User: The target is a (2Fe-2S) ferredoxin domain-containing protein from Cryosericum.

Target sequence: MKSLYICMGSACHLKSAQSILDVFRRKIQEHQLEDVVELKGSFCLGMCAEAVPVKVNDTIVHGITVENASEMFDREVMPLIRGA

Starting nanobody, numbered sequentially along the chain: QVQLQESGGGLVQAGGSLRLSCAASGNGIRIDPMGWYRQAPGKERELVAGIDSGGKAIYADSVKGRFTISRDNAKNTVYLQMNSLKPEDTAVYYCAVIVDYPGHPGVAEMYWGQGTQVTVSS

Structure prediction before any mutation:
Amino acid sequence: MKSLYICMGSACHLKSAQSILDVFRRKIQEHQLEDVVELKGSFCLGMCAEAVPVKVNDTIVHGITVENASEMFDREVMPLIRGA
Amino acid sequence: QVQLQESGGGLVQAGGSLRLSCAASGNGIRIDPMGWYRQAPGKERELVAGIDSGGKAIYADSVKGRFTISRDNAKNTVYLQMNSLKPEDTAVYYCAVIVDYPGHPGVAEMYWGQGTQVTVSS
């Protein structure tokens, strides 16, 4: 079971983080990953940036926005979930 | 629905101490993590300290060594002990929690307290 964290505590990105969480929840359901990965919110100490930090266990994925969340899940996040 | 009850703010002289408390309640929820943010006039809201259900704490660099976060999991209550307070610590302090609902994966929500004023006079 891997943990997928979405930083929800950035003041600049509160709405974006929730939207990205919703996209990732749907992706997890579509790919039937409920037994493989647990989706969680987190606090982060990062400065406000253009994109929302996301982490799969200890690996950070940068550059995720509401607009690219679906593509970034398929391209960047899914390989970390499945790649052991 | 989640309710947050904050207490402990106020006016204190520089070098003094305050202890903030925030109790979270709600039916059918898991609360993890819990923490404190603050916002001074003209500044963005920033994370002060956070603590997960296992007791792992993180702190902003500006408060390390002076502030201590703790939680009581049985009461779903988070505490912030603020020592050696400085005028630059003056802000509205907000309790923040992330909750999810067992059996409904991916339904995580962030909740904020009403905020409590902390004023540190020089």

Expert: All structures and binding outcomes here are computed predictions rather than measurements.

User: What does G50A do in the binder's CDR2?

Expert: It performs about as well as the starting design in silico. G50 only grazes the target's loop residue F43, and alanine rests against it, but the extra contact brings no clear gain. The starting design remains the current lead.

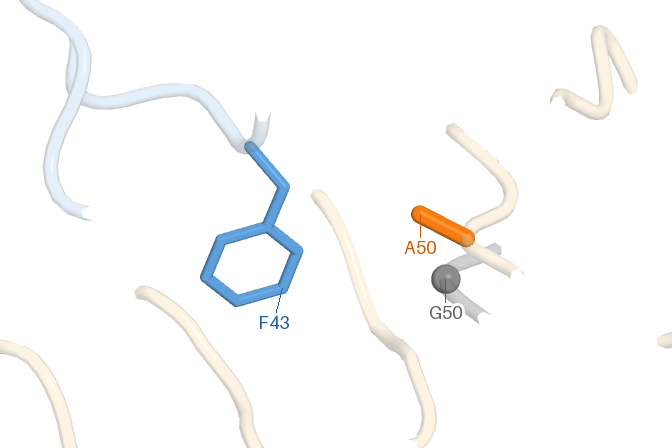
G50A beside target F43, with the old side chain gray, the new one orange and target residues blue. Only one of the repeated predictions is pictured each time, with dashes for its possible hydrogen bonds; the text follows the consensus of the predictions, so the two can differ.

User: What about G35R, in CDR1?

Expert: This candidate underperforms badly in silico. G35 lightly brushes target F43, whereas with arginine the binder has no reliable predicted placement. A long, charged side chain may not fit beside that ring.

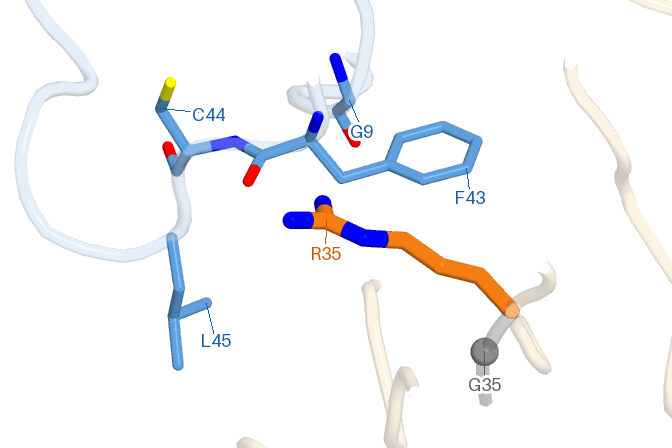
G35R with target G9, F43, C44 and L45.

User: And the opposite charge, G35E?

Expert: It also underperforms by a wide margin in silico. The light touch on target F43 gives way to an uncertain pose. Since both charges fare poorly, size or the burial of any charge could be responsible.

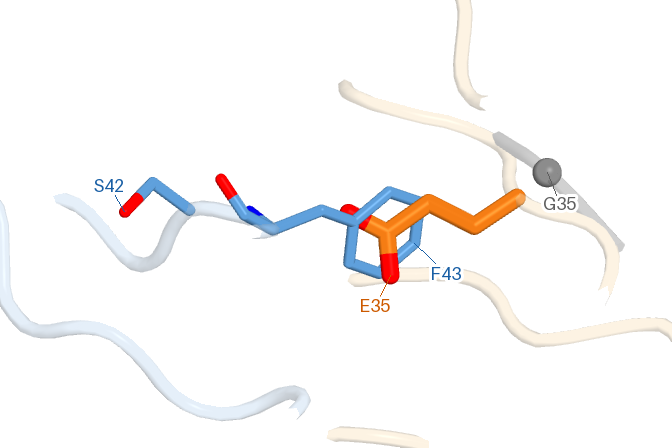
G35E laid onto the earlier design's pose, with target S42 and F43.

User: How does G35A fare?

Expert: Alanine underperforms in silico, though less severely. Even one added methyl group leaves the docking uncertain, which suggests that glycine leaves room for target F43 or allows a backbone shape the binder needs.

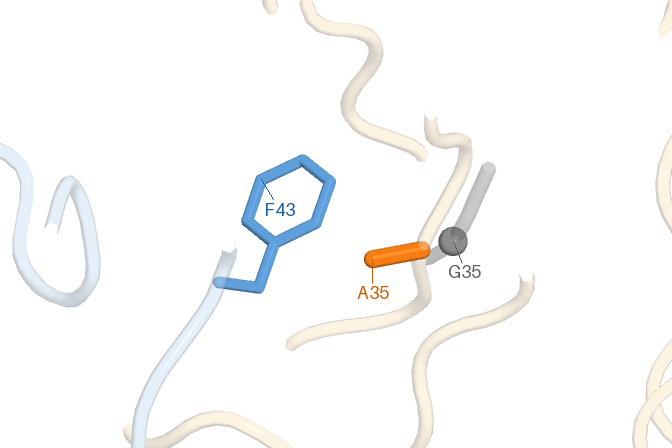
G35A with target F43.

User: What happens with G106W, in CDR3?

Expert: It matches the current lead in silico. Glycine skims target L21, R25 and L39, while tryptophan lies against the loop residue E34 instead, with no net benefit.

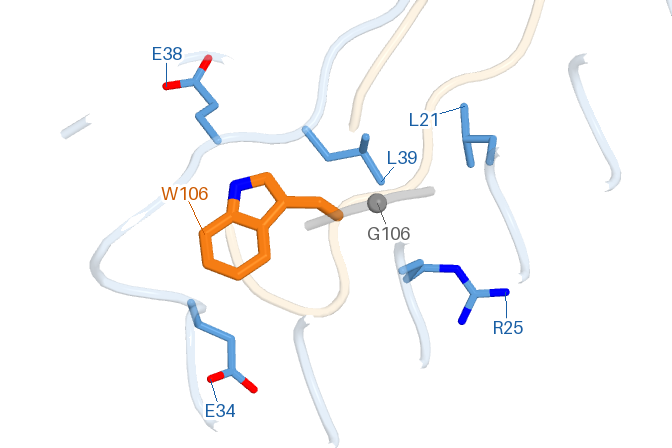
G106W with target L21, R25, E34, E38 and L39.

User: And A108Q, in the same loop?

Expert: The result is essentially unchanged in silico. Alanine makes glancing contact with target M8, Q18, L21 and G41. Glutamine presses against M8, L21 and K40 and hydrogen-bonds to the G41 backbone, but the cost of burying its polar amide may cancel those gains.

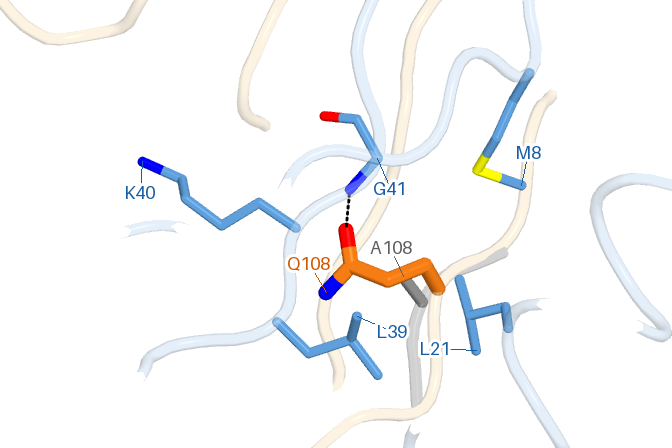
A108Q with target M8, L21, L39, K40 and G41.

User: What does G35N give?

Expert: It heavily underperforms the current lead in silico. Glycine sits just within reach of target F43, but asparagine yields no dependable pose, again consistent with a shortage of space.

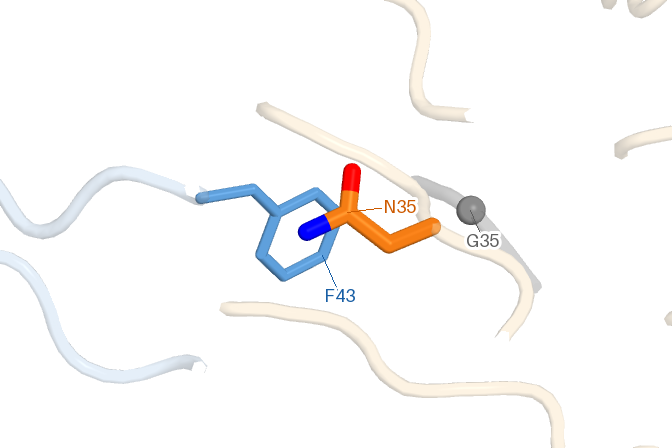
G35N laid onto the earlier design's pose, with target F43.

User: How about I58L, in CDR2?

Expert: The two designs are about level in silico. Isoleucine leans on target F43 and leucine on nearby L45, apparently an even trade between hydrophobic contacts.

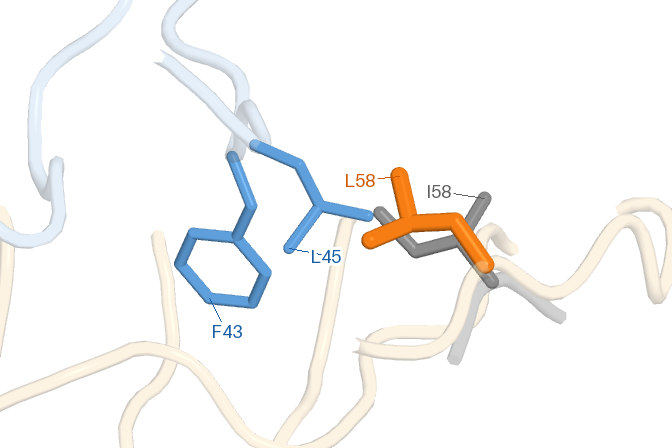
I58L with target F43 and L45.

User: And G55L, also in CDR2?

Expert: It makes no appreciable difference in silico. Neither glycine nor leucine keeps in contact with the target here.

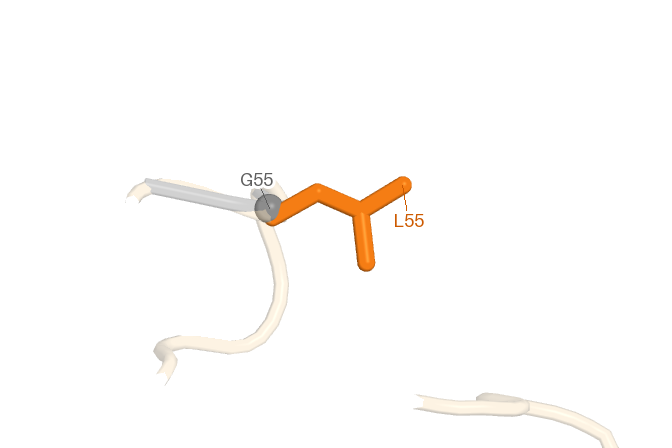
G55L, with the old binder laid onto the new pose and no target residue close enough to draw.

User: What comes of A108V?

Expert: This candidate strongly outperforms the current lead in silico and takes its place. Where alanine only grazed the surface, valine nestles against target M8, L21 and K40. Glutamine reached those residues too, so the advantage probably lies in a compact, nonpolar side chain that suits the greasy methionine and leucine and the lysine's hydrocarbon stem.

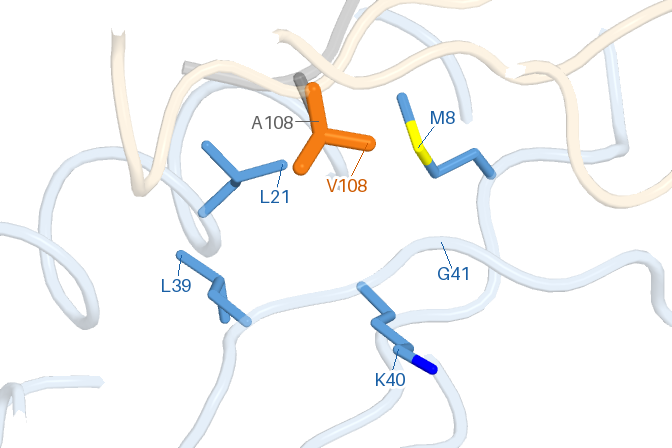
A108V with target M8, L21, L39, K40 and G41.

User: With V108 in place, what does G35Q do?

Expert: It underperforms sharply in silico. As with the other polar replacements, glycine's faint contact with target F43 is exchanged for a pose too uncertain to interpret.

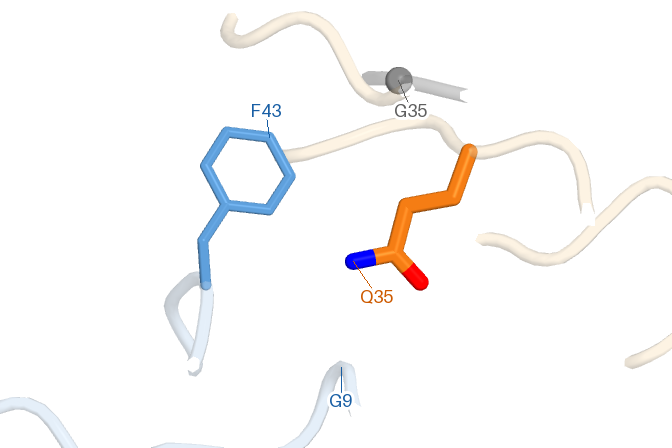
G35Q with target G9 and F43.

User: What about G106P?

Expert: Proline underperforms in silico. Unlike the loosely touching glycine, it sits against target L39, and its backbone hydrogen-bonds to R25. Binder H104 and W112 also pick up target E34 and L14, respectively. However, binder A96 loses target F43, and binder V108 loses target M8. The rigid proline may shift CDR3 unfavorably.

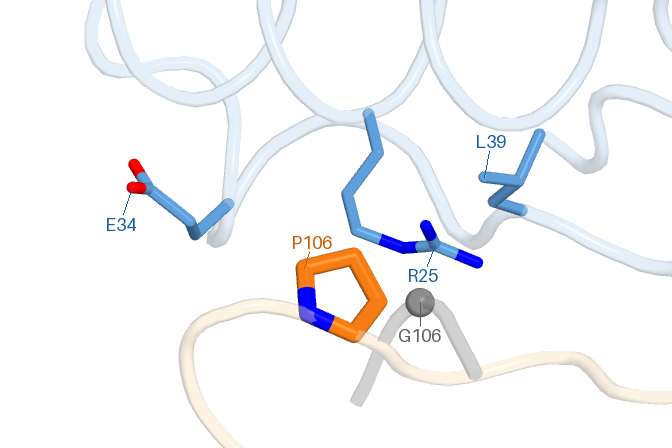
G106P with target R25, E34 and L39.

User: And G106T?

Expert: Threonine outperforms in silico, making A108V+G106T the current lead. It replaces glycine's light contacts with a backbone hydrogen bond to target R25 and a close fit against the helix at R25 and I28. Binder P105 now meets target E34 and E38 and forms a backbone-to-backbone hydrogen bond with L39. Proline also bonded to R25, so the gain more likely comes from the helix contact and the pairing with the target's strand.

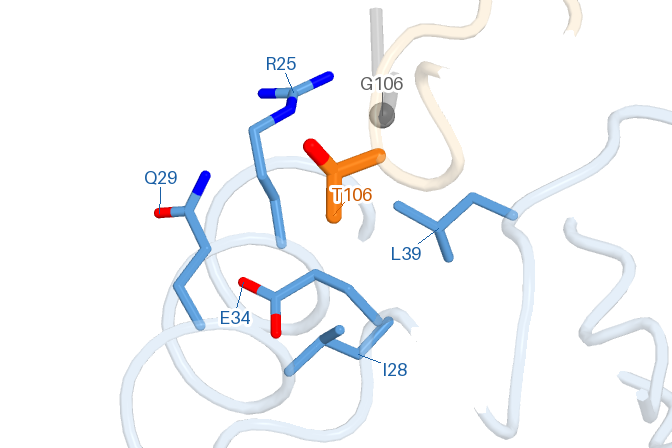
G106T with target R25, I28, Q29, E34 and L39.

User: How does V108W compare?

Expert: It underperforms by a large margin in silico. In the current lead, valine touches target L21, L39 and K40, while tryptophan touches M8, L21, K40 and G41. Binder T106 no longer rests against target R25, and binder M110 loses target G9. The large ring probably pushes its CDR3 neighbors out of position.

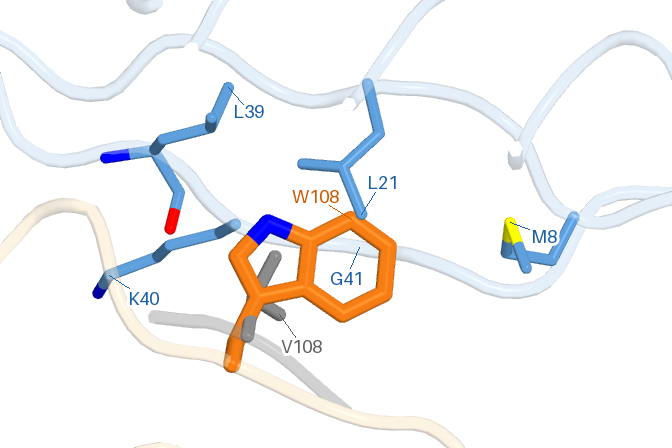
V108W with target M8, L21, L39, K40 and G41.

User: What does G35L do?

Expert: Leucine, too, greatly underperforms in silico. It makes firmer contact with target F43 than glycine does. Binder D52 also reaches F43, and binder M110 and W112 reach target L14. But the framework's Y37 and L47 lose F43, and binder I98 loses target S42. Leucine seems to crowd the ring out of its seat.

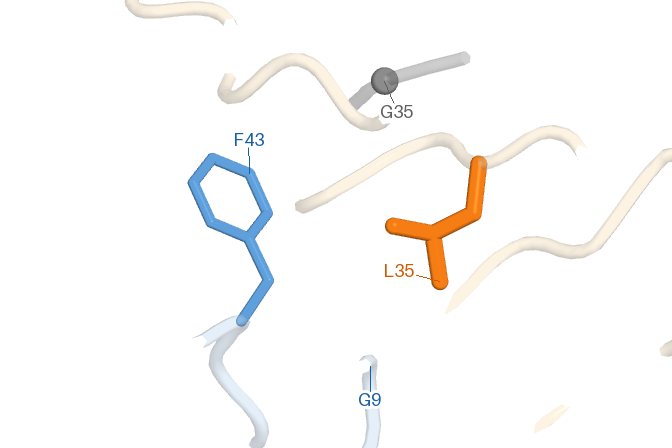
G35L with target G9 and F43.

User: And P33D, in CDR1?

Expert: This mutation underperforms in silico. Aspartate keeps proline's contacts with target S42 and F43 and adds a hydrogen bond to the F43 backbone. Binder I58 gains target C44, while binder M110 loses target G9. The new bond may not repay the cost of putting a charge beside the ring and giving up proline's rigidity.

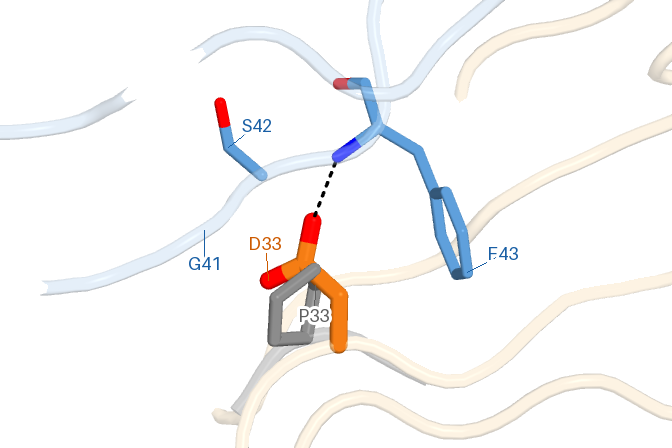
P33D with target G41, S42 and F43.

User: What about I98N, in CDR3?

Expert: Asparagine underperforms the current lead in silico. Isoleucine spans target M8, G41, S42 and F43. Asparagine stays against G41 and hydrogen-bonds to the S42 backbone, which apparently cannot replace the hydrophobic contact with M8 and F43.

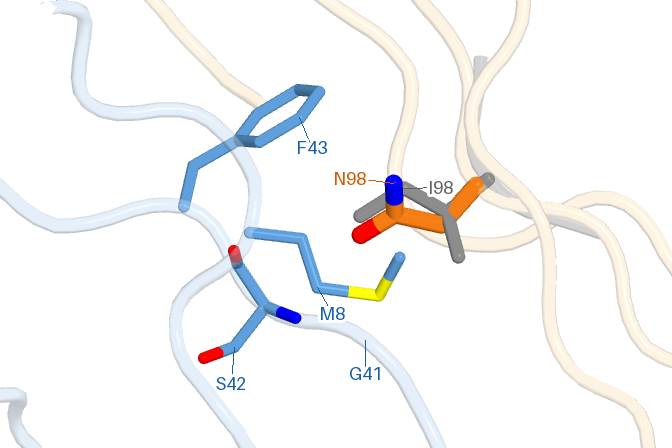
I98N with target M8, G41, S42 and F43.

User: Which design is best overall?

Expert: A108V+G106T, which far outperforms the starting design in silico, although its predicted interface is only moderately confident.

Final sequence: QVQLQESGGGLVQAGGSLRLSCAASGNGIRIDPMGWYRQAPGKERELVAGIDSGGKAIYADSVKGRFTISRDNAKNTVYLQMNSLKPEDTAVYYCAVIVDYPGHPTVVEMYWGQGTQVTVSS

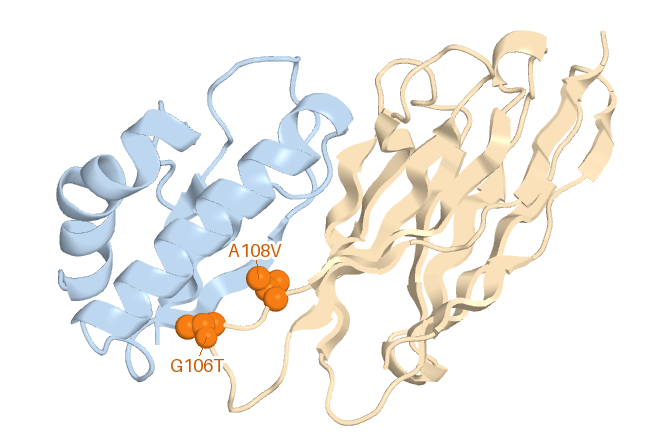
The final complex, with the target pale blue, the binder pale orange and the side chains at 106 and 108 as orange spheres.

User: What does this target want from a binder?

Expert: The predictions favor a largely hydrophobic cradle for target F43, formed by binder P33, Y37, L47, I58, I98 and M110, with glycine kept at 35. Y37 also hydrogen-bonds to the backbone of target G9.

In CDR3, they favor compact, nonpolar valine at 108, against target L21, L39 and K40, and threonine at 106, against R25 and I28, with binder P105 pairing with the target's strand. Binder R30 and D100 form modelled salt bridges with target E38 and K40, respectively, though R30 also lies near the like-charged K40, and neither position is varied here.

The predictions disfavor every replacement tried at binder position 35, tryptophan at 108, proline at 106, and trading nonpolar side chains for polar ones at 33 and 98. An added hydrogen bond alone is no assurance of stronger predicted binding, particularly when existing hydrophobic contacts are lost.